Mutating an antibody Fv against a HigB family toxin

The target is a type II toxin-antitoxin system HigB family toxin from a Parachlamydiaceae bacterium: MRIITKRSITECWNRYPDSKPSLAIWEERMYMADCRNHEELKKIFSTADYIPNPYFKHLTLFNIKGNDYRLGVDIFFNTGHIFLKWFGKHSEYDNINFTKLSNEGFRLC

The starting binder is an antibody Fv: VH: EVQLVESGGGLVQPGGSLRLSCAASGFTISYEEMSWVRQAPGKGLEWVASIYIYDGDTDYADSVKGRFTISADTSKNTAYLQMNSLRAEDTAVYYCARFSIFSDAFDLWGQGTLVTVSS VL: DIQMTQSPSSLSASVGDRVTITCRASQDIDDVLAWYQQKPGKAPKLLIYSADRLQSGVPSRFSGSGSGTDFTLTISSLQPEDFATYYCQQSFTDVYTFGQGTKVEIK

Computed backbone of the complex, before any changes:
Amino acid sequence: MRIITKRSITECWNRYPDSKPSLAIWEERMYMADCRNHEELKKIFSTADYIPNPYFKHLTLFNIKGNDYRLGVDIFFNTGHIFLKWFGKHSEYDNINFTKLSNEGFRLC
Amino acid sequence: EVQLVESGGGLVQPGGSLRLSCAASGFTISYEEMSWVRQAPGKGLEWVASIYIYDGDTDYADSVKGRFTISADTSKNTAYLQMNSLRAEDTAVYYCARFSIFSDAFDLWGQGTLVTVSS
Amino acid sequence: DIQMTQSPSSLSASVGDRVTITCRASQDIDDVLAWYQQKPGKAPKLLIYSADRLQSGVPSRFSGSGSGTDFTLTISSLQPEDFATYYCQQSFTDVYTFGQGTKVEIK
């Protein structure tokens, strides 16, 4: 897979420094991955959760450091690209209002 | 209401410098991606520069790298474009715009400010 | 850089006509494509994002389609206020690029 194209994942752990080892492992595994769809992705990341909604066609969630953090990305399987969309605590993700368009609650880096 | 207002445009000679301002109201720029997009007279749109204000990361079009600097001052809720070593081809209306993570598109634009580079 | 090529460069159409504008990317950009409307002397306005998603407040006569390299903006029934120039734009890479524009004239 081509890794994150717009932003380095390393910017996300500036807010949550204890997530750095788990994010680094996630990034390396995604870089080495060669997935064509969510089924193949789940073989590598069994807890990966594909959650499309009216605002995001490609949103996929990952657990980082067990259930401590959520990482939200758009995955473009045909080109192998990944866009970082969100990173934060599990409870912060559960409180996101998708009907209020704002970067503050959705992009952390 | 949510808006962006550019200022600082004007007439400048080649080799000169100019600083544009983009004042935001109705929202806080601290977590936004802010951009400058320009339009030469009778021509199309050209992206110039972007800043992710939260972490200060920046991107530039090749045509302006090394000459232009995008920045922000969150205490003034304002983004800036410092333009140095100006050339005639930099003559354009300069728009400030907000890039939305939701749409991956520019969802809010200012009215634009004209920069004319002429002898 | 990804080149965006619009067609046609200009067109004239009557009120009520169906208008179609195309945009071609020089490489696969999936669906990360936006359409903007710009009226003379005004800033651009976002119409369509993610190739086919209508921005809030935009009339439903506007629609988008496409994925990969070929994209289309359609106005199902042209109105007098739709006289404008239309731009496509990709944000798939960190270097954003626009098409050259399509001027729509009402005749």

Binder residues are labeled heavy or light and numbered sequentially along each chain; unlabeled residues belong to the target. The site combines aromatic surfaces (Y55, F56 and F106; F76 and F83) with basic residues such as K6, R7, K57 and K85. At the start, heavy I101 and heavy F102 in CDR-H3 cover the region around K85 and F106, while the light chain meets K57, F76 and F83.

All structures and outcomes here come from computation, with no affinity measured. Each mutant is built on and compared with the current lead, the best design so far.

1. Heavy F99L/F102L with light D52E is predicted to be very harmful. In the starting CDR-H3, heavy F99 makes a backbone hydrogen bond to N103 and heavy F102 lies against Y55, F56, L101 and F106. In CDR-L2, light D52 forms a salt bridge with K57. The mutant cannot be placed reliably on the target, so none of these fairly conservative mutations can be singled out.

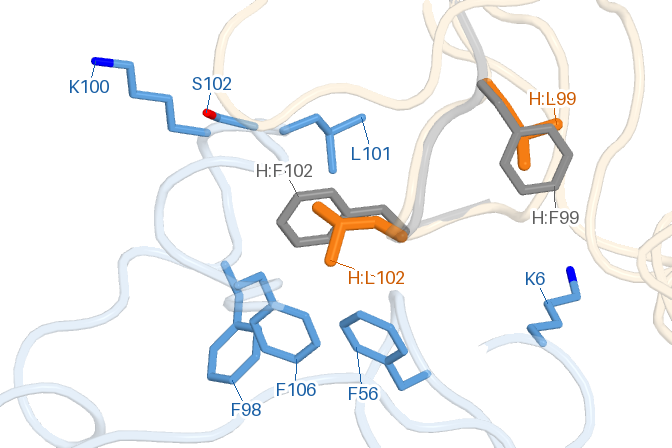
Heavy F99L/F102L overlaid on the earlier pose near F56, L101 and F106, with old side chains gray, new ones orange and target residues blue. Throughout, dashed lines are the polar contacts of just the one model drawn; only those that persist from model to model count as bonds in the text.

2. For heavy I101D with light D52Y, the predicted effect is strongly negative. Heavy I101 rests against K85 and R107, and light D52 pairs with K57. No dependable complex emerges. Putting a charge at a packing position and removing another from a salt bridge are both plausible costs.

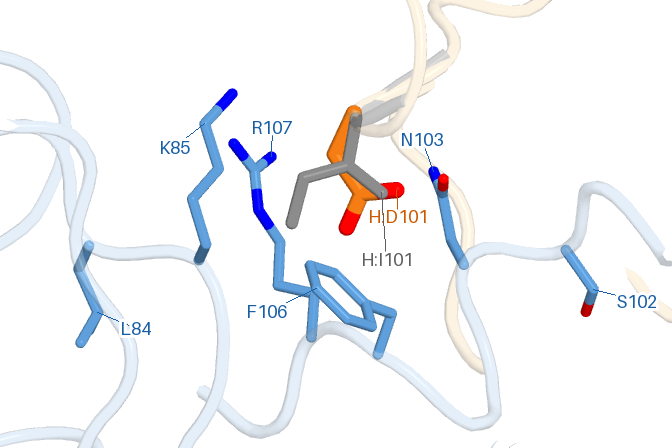
Heavy I101D overlaid on the earlier pose near K85, F106 and R107.

3. Heavy F102W with light D31E/F92L is expected to enhance affinity, and this mutant becomes the current lead. The larger heavy W102 keeps the old ring's partners, reaches S102 and N103, and adds a backbone hydrogen bond to K85. In CDR-L1, light E31 still touches K57 and hydrogen-bonds to H58, but loses the K57 salt bridge. In CDR-L3, light L92 retains T79 and H81 while giving up F76 and F83. Nearby, light D30 gains contact with N78 and a hydrogen bond to the T79 backbone. The credit belongs to the combination.

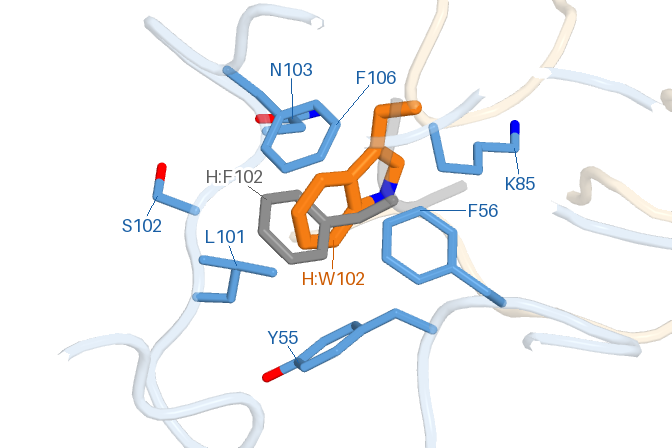
Heavy F102W among Y55, F56, K85, N103 and F106.

4. With light L92F, predicted affinity is much lower. This reversion regains F83, but light D30 loses its hold on N78 and the T79 backbone. The bulkier ring may disturb the neighboring CDR-L1. Because the mutation stands alone, it shows that the model prefers leucine to phenylalanine in this background.

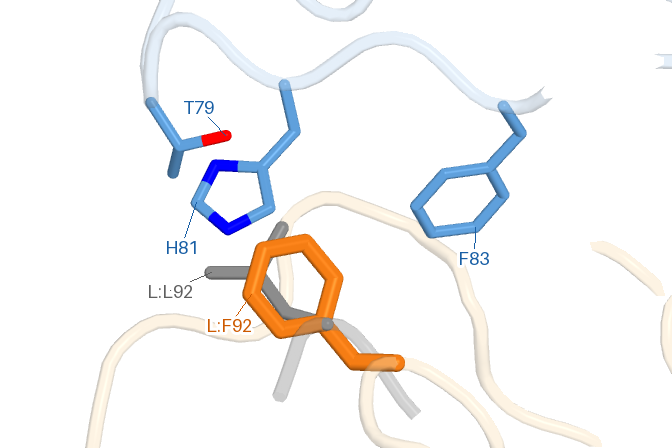
Light L92F beside T79, H81 and F83.

5. Light D28S/S91W is far less likely to bind, by the model. In the current lead, light D28 in CDR-L1 touches T79, and light S91 in CDR-L3 makes a backbone hydrogen bond to K6. Tryptophan may be too large for the serine's place, but the mutant's position is uncertain and either mutation could be responsible.

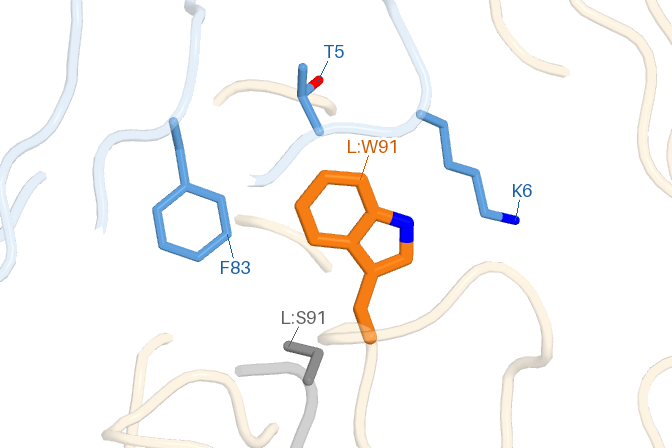
Light S91W with T5, K6 and F83.

6. Heavy D104Y with light D30N is expected to reduce affinity. Heavy D104 in CDR-H3 forms a salt bridge with K85 while sitting near the like-charged D74. Tyrosine hydrogen-bonds to both and stays against F83, removing the repulsion but also the ion pair. Light N30 keeps F76 and a hydrogen bond to T79, but lets go of N78 and the T79 backbone. Either loss might matter.

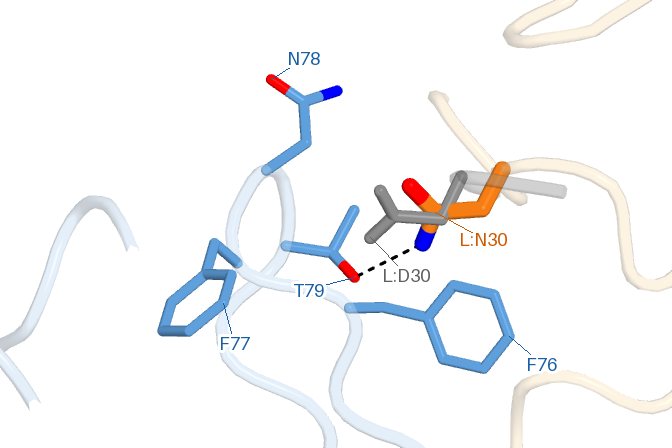
Light D30N alongside F76, F77, N78 and T79.

7. Light D30N/E31D is predicted to be harmless but no improvement, so the current lead stays. Light N30 again sheds N78 and the T79 backbone, while light D31 recovers the K57 salt bridge. The two effects may cancel, or both may be small. This casts some suspicion on heavy D104Y in the previous mutant.

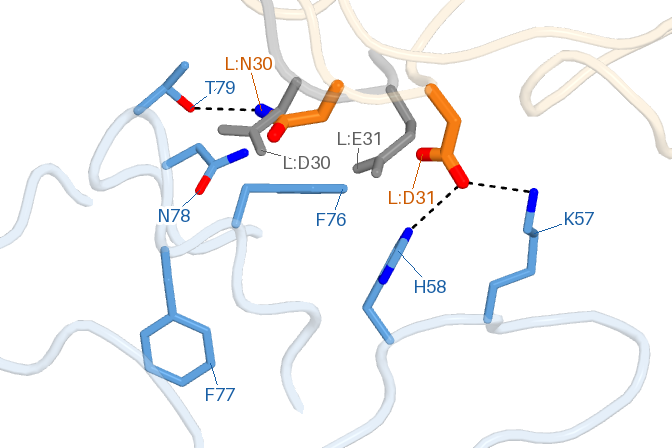
Light D30N/E31D with K57, H58, F76, N78 and T79.

8. Heavy D57S, in CDR-H2, has a negative predicted effect. Neither side chain touches the target consistently, although heavy W102 loses contact with L101 elsewhere. The local contacts do not explain this result.

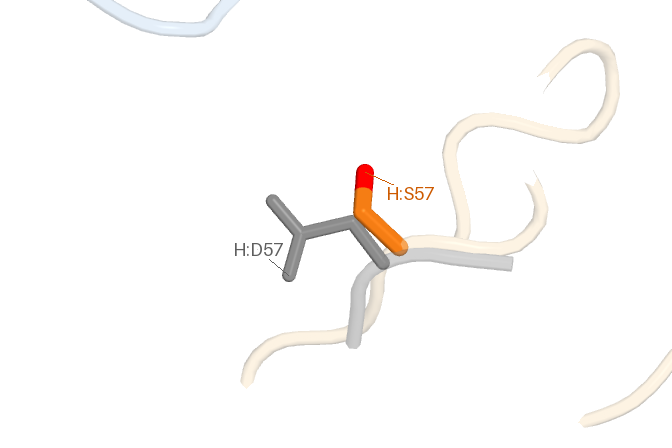
Heavy D57S, with no target residue near enough to draw.

9. Heavy Y31F with light L92F is expected to reduce affinity sharply. Heavy Y31 in CDR-H1 lies against E11 and R107 and makes a backbone hydrogen bond to R7, while light L92 meets T79 and H81. The model settles on no convincing arrangement for the mutant. Since light L92F is already costly alone, little can be learned about the tyrosine's hydroxyl.

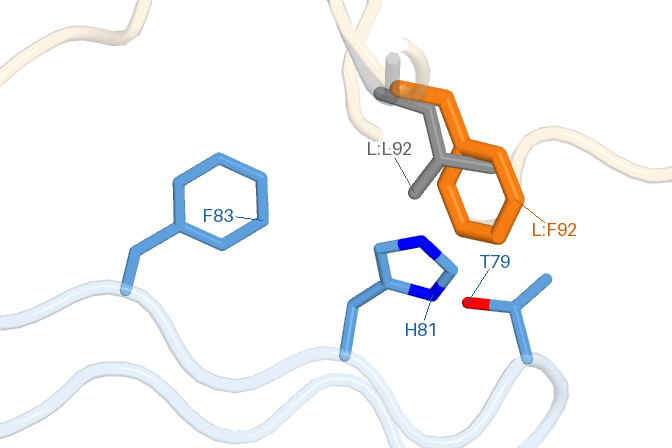
Light L92F overlaid on the earlier pose beside T79, H81 and F83.

10. Light L92T is predicted to be harmful. Where leucine sits against T79 and H81, the shorter, more polar threonine only grazes I4, H81 and F83. Light D30 again loses N78 and the T79 backbone, and a new salt bridge from heavy D59 to K6 does not compensate. Together with the phenylalanine result, this suggests a preference for a medium-sized aliphatic side chain.

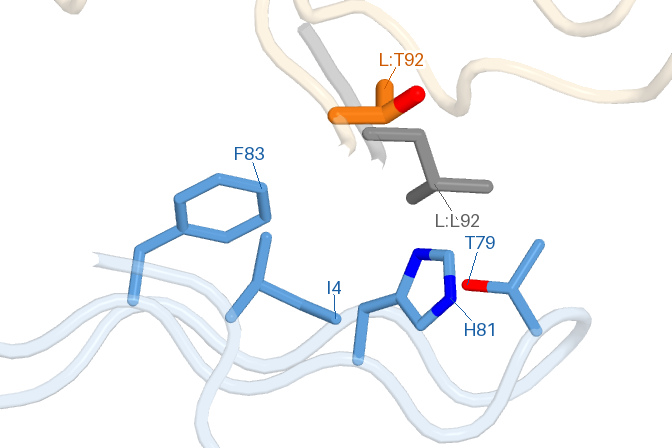
Light L92T with I4, T79, H81 and F83.

11. For heavy Y54R/I101Y with light E31L, predicted affinity is far lower. In the current lead, heavy Y54 in CDR-H2 touches E11 and hydrogen-bonds to N14, heavy I101 nestles among L84, F106 and L108, and light E31 hydrogen-bonds to H58. The new contacts cannot be trusted, but crowding by heavy Y101 and the loss of polar bonds are possible causes.

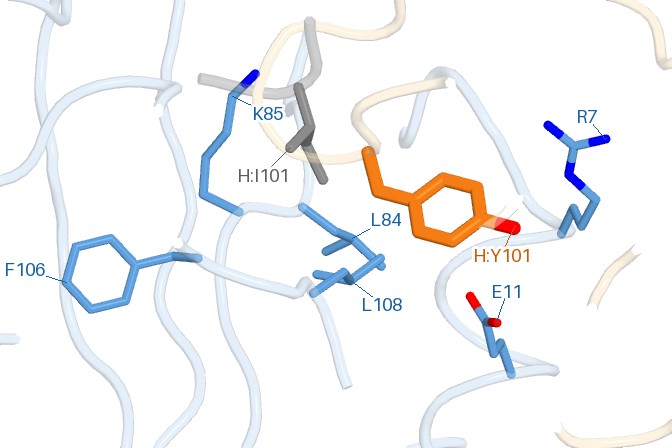
Heavy I101Y among R7, L84, K85, F106 and L108.

12. Heavy W102M is predicted to be helpful and is carried forward. Methionine covers the same Y55, F56, L101, S102, N103 and F106, though the backbone hydrogen bond to K85 disappears. Heavy I101 now leans on K85, heavy R98 reaches N103, and light Y49 hydrogen-bonds to the P54 backbone. A slimmer, flexible side chain may fill this pocket while letting its neighbors settle closer.

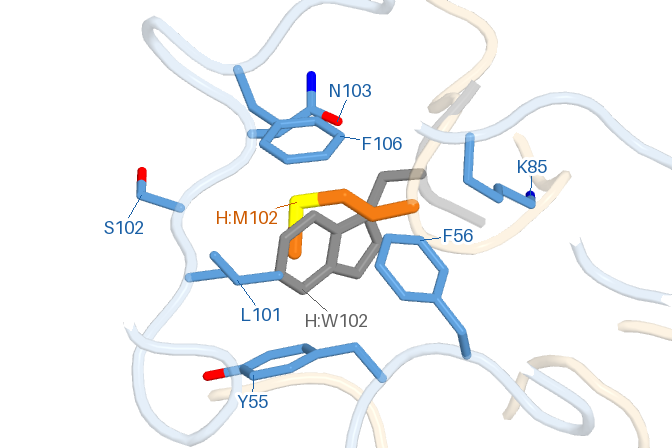
Heavy W102M surrounded by Y55, F56, L101, N103 and F106.

13. Heavy Y52V makes the Fv much less likely to bind, by the model. This CDR-H2 tyrosine lies along R7 and hydrogen-bonds to E11, whereas valine merely brushes I4. The recently gained contacts of heavy R98 and light Y49 also vanish. Valine probably fails because it offers neither a ring for the arginine nor a hydroxyl for the glutamate.

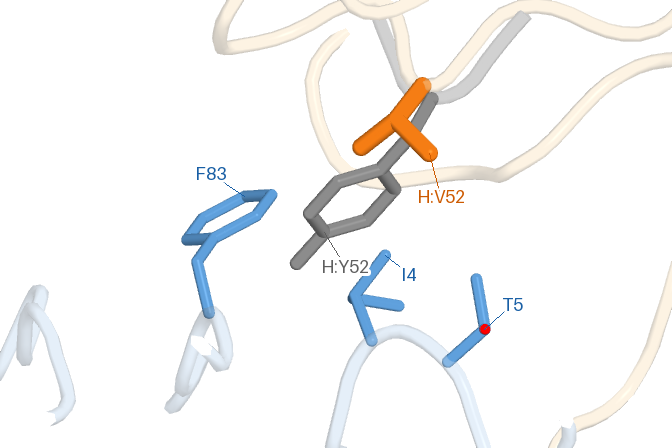
Heavy Y52V near I4, T5 and F83, with the old binder overlaid on the new pose.

14. The predicted effect of heavy I101T is strongly negative. Isoleucine contacts R7, K85, F106 and L108. Threonine keeps the backbone bond to K85 and even adds a hydrogen bond to R7, but no longer reaches F106 or L108. Heavy R98 also loses its salt bridge with E104. An extra polar bond seems a poor exchange for nonpolar packing here.

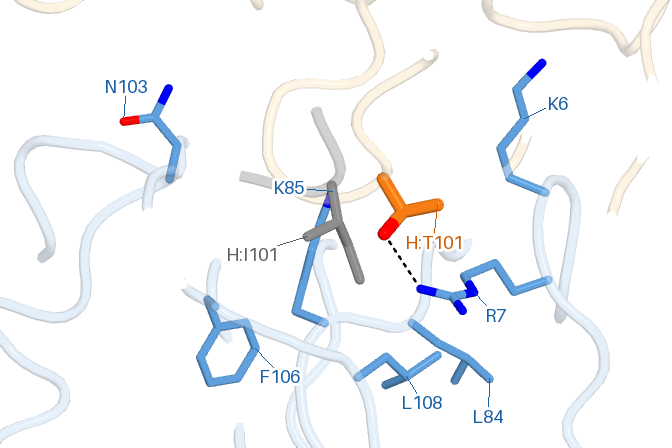
Heavy I101T with R7, K85, F106 and L108.

15. Light D28S is expected to reduce affinity greatly. Aspartate rests on T79, which serine scarcely reaches. Light D30 loses N78, heavy R98 loses N103, and light Y49 loses its bond to P54. The aspartate may help position CDR-L1, although its modest contact does not fully explain so large a change. This mutation could also have contributed to the result for mutant 5.

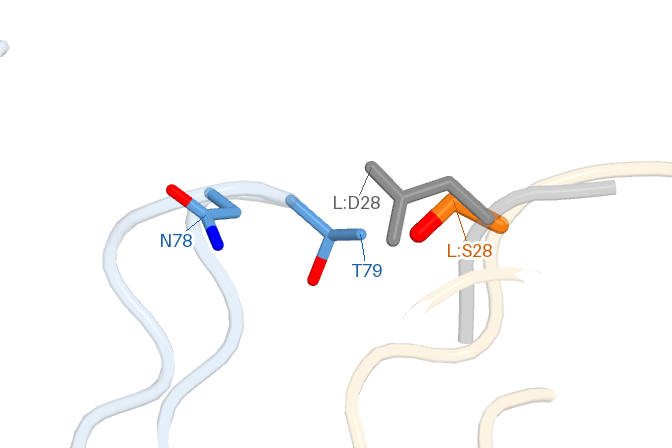
Light D28S next to N78 and T79.

16. With heavy M102L and light D30N, predicted affinity is higher, and both mutations join the current lead. Leucine keeps all of methionine's partners except Y55, which light Y49 now covers. Light N30 holds F76 and a hydrogen bond to T79, giving up N78 and the T79 backbone. Elsewhere, heavy D107 gains a hydrogen bond to N103 and light R53 closes on P54, while a few other contacts lapse. Light D30N brings no gain in its earlier pairings, which hints at a role for leucine, but neither mutation is tested alone.

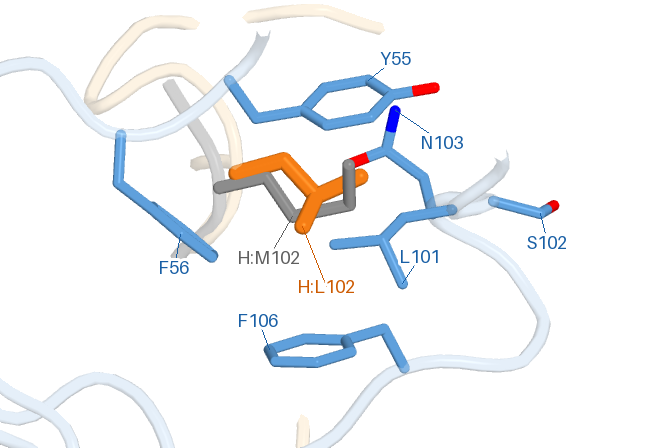
Heavy M102L among Y55, F56, L101, N103 and F106.

17. Heavy D55N with light L92E/D94W is predicted to be severely harmful. Heavy D55 in CDR-H2 only skims K6 and S8, but in CDR-L3 light L92 sits against H81 and F83 and light D94 forms a salt bridge with K6. With no reliable complex to inspect, the likely costs are a charge facing an aromatic surface and a lost partner for K6.

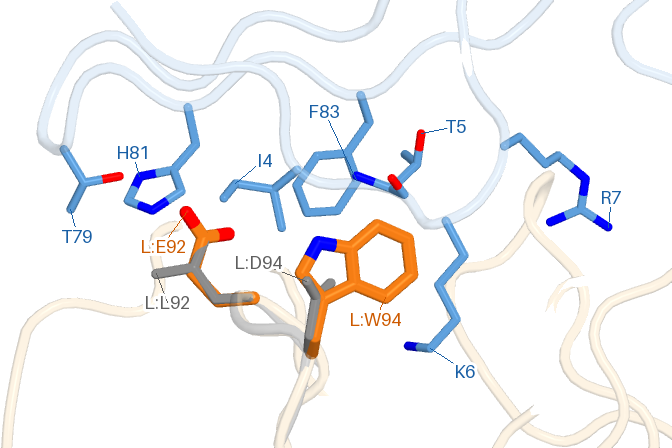
Light L92E/D94W overlaid on the earlier pose near K6, H81 and F83.

18. Heavy Y52V/Y54N with light D52R gives a much lower predicted affinity. The two tyrosines together engage K6, R7, E11 and N14, and light D52 pairs with K57, which arginine would tend to repel. The mutant's placement is unresolved. Heavy Y52V is already very costly alone, so the share of the other mutations is unknown.

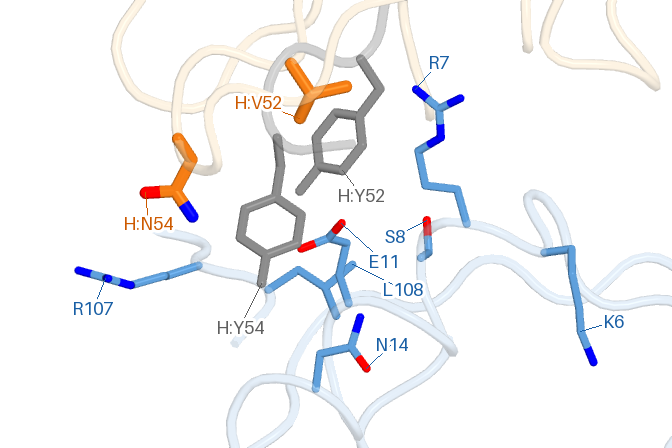
Heavy Y52V/Y54N with K6, R7, E11 and N14.

The best design overall is mutant 16, which differs from the start by heavy F102L and light D30N/D31E/F92L. Its interface is modelled with confidence, and its predicted affinity is far higher than that of the starting Fv. Heavy F102L also appears in the unsuccessful mutant 1, a reminder that a poor combination does not condemn each of its members.

The final sequence is: VH: EVQLVESGGGLVQPGGSLRLSCAASGFTISYEEMSWVRQAPGKGLEWVASIYIYDGDTDYADSVKGRFTISADTSKNTAYLQMNSLRAEDTAVYYCARFSILSDAFDLWGQGTLVTVSS VL: DIQMTQSPSSLSASVGDRVTITCRASQDINEVLAWYQQKPGKAPKLLIYSADRLQSGVPSRFSGSGSGTDFTLTISSLQPEDFATYYCQQSLTDVYTFGQGTKVEIK

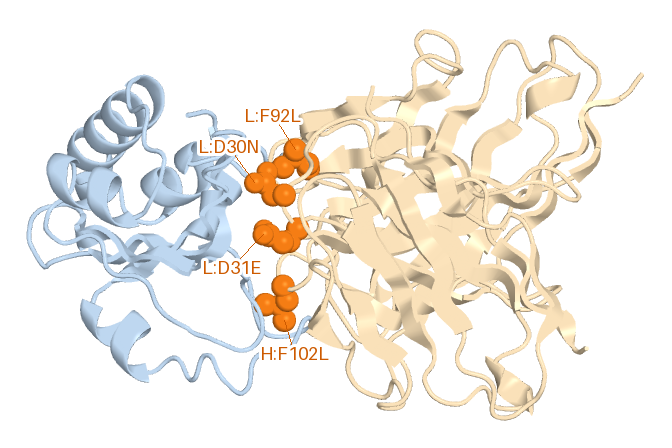
The whole final complex, with the target pale blue, the binder pale orange and side chains that differ from the start as orange spheres.

Against this target, the predictions favor well-fitted aliphatic side chains on the nonpolar surfaces: isoleucine at heavy 101 against F106 and L108, leucine or methionine at heavy 102 against F56, L101 and F106, and leucine at light 92 against H81 and F83. They favor tyrosine at heavy 52 for R7 and E11. The best design also keeps heavy Y54 against E11 and N14, though that position is never changed alone.

Around this core, the favored design meets basic residues with acids. Heavy E33, heavy D59 and light D94 pair with K6, heavy D104 with K85, and light D52 with K57, although no single mutation tests these pairs. Light 30 appears to accept aspartate or asparagine for bonding to T79, and light 31 either acid for H58. The predictions argue against threonine at heavy 101, valine at heavy 52, phenylalanine or threonine at light 92, and serine in place of light D28 or heavy D57, even though those aspartates make little or no direct contact.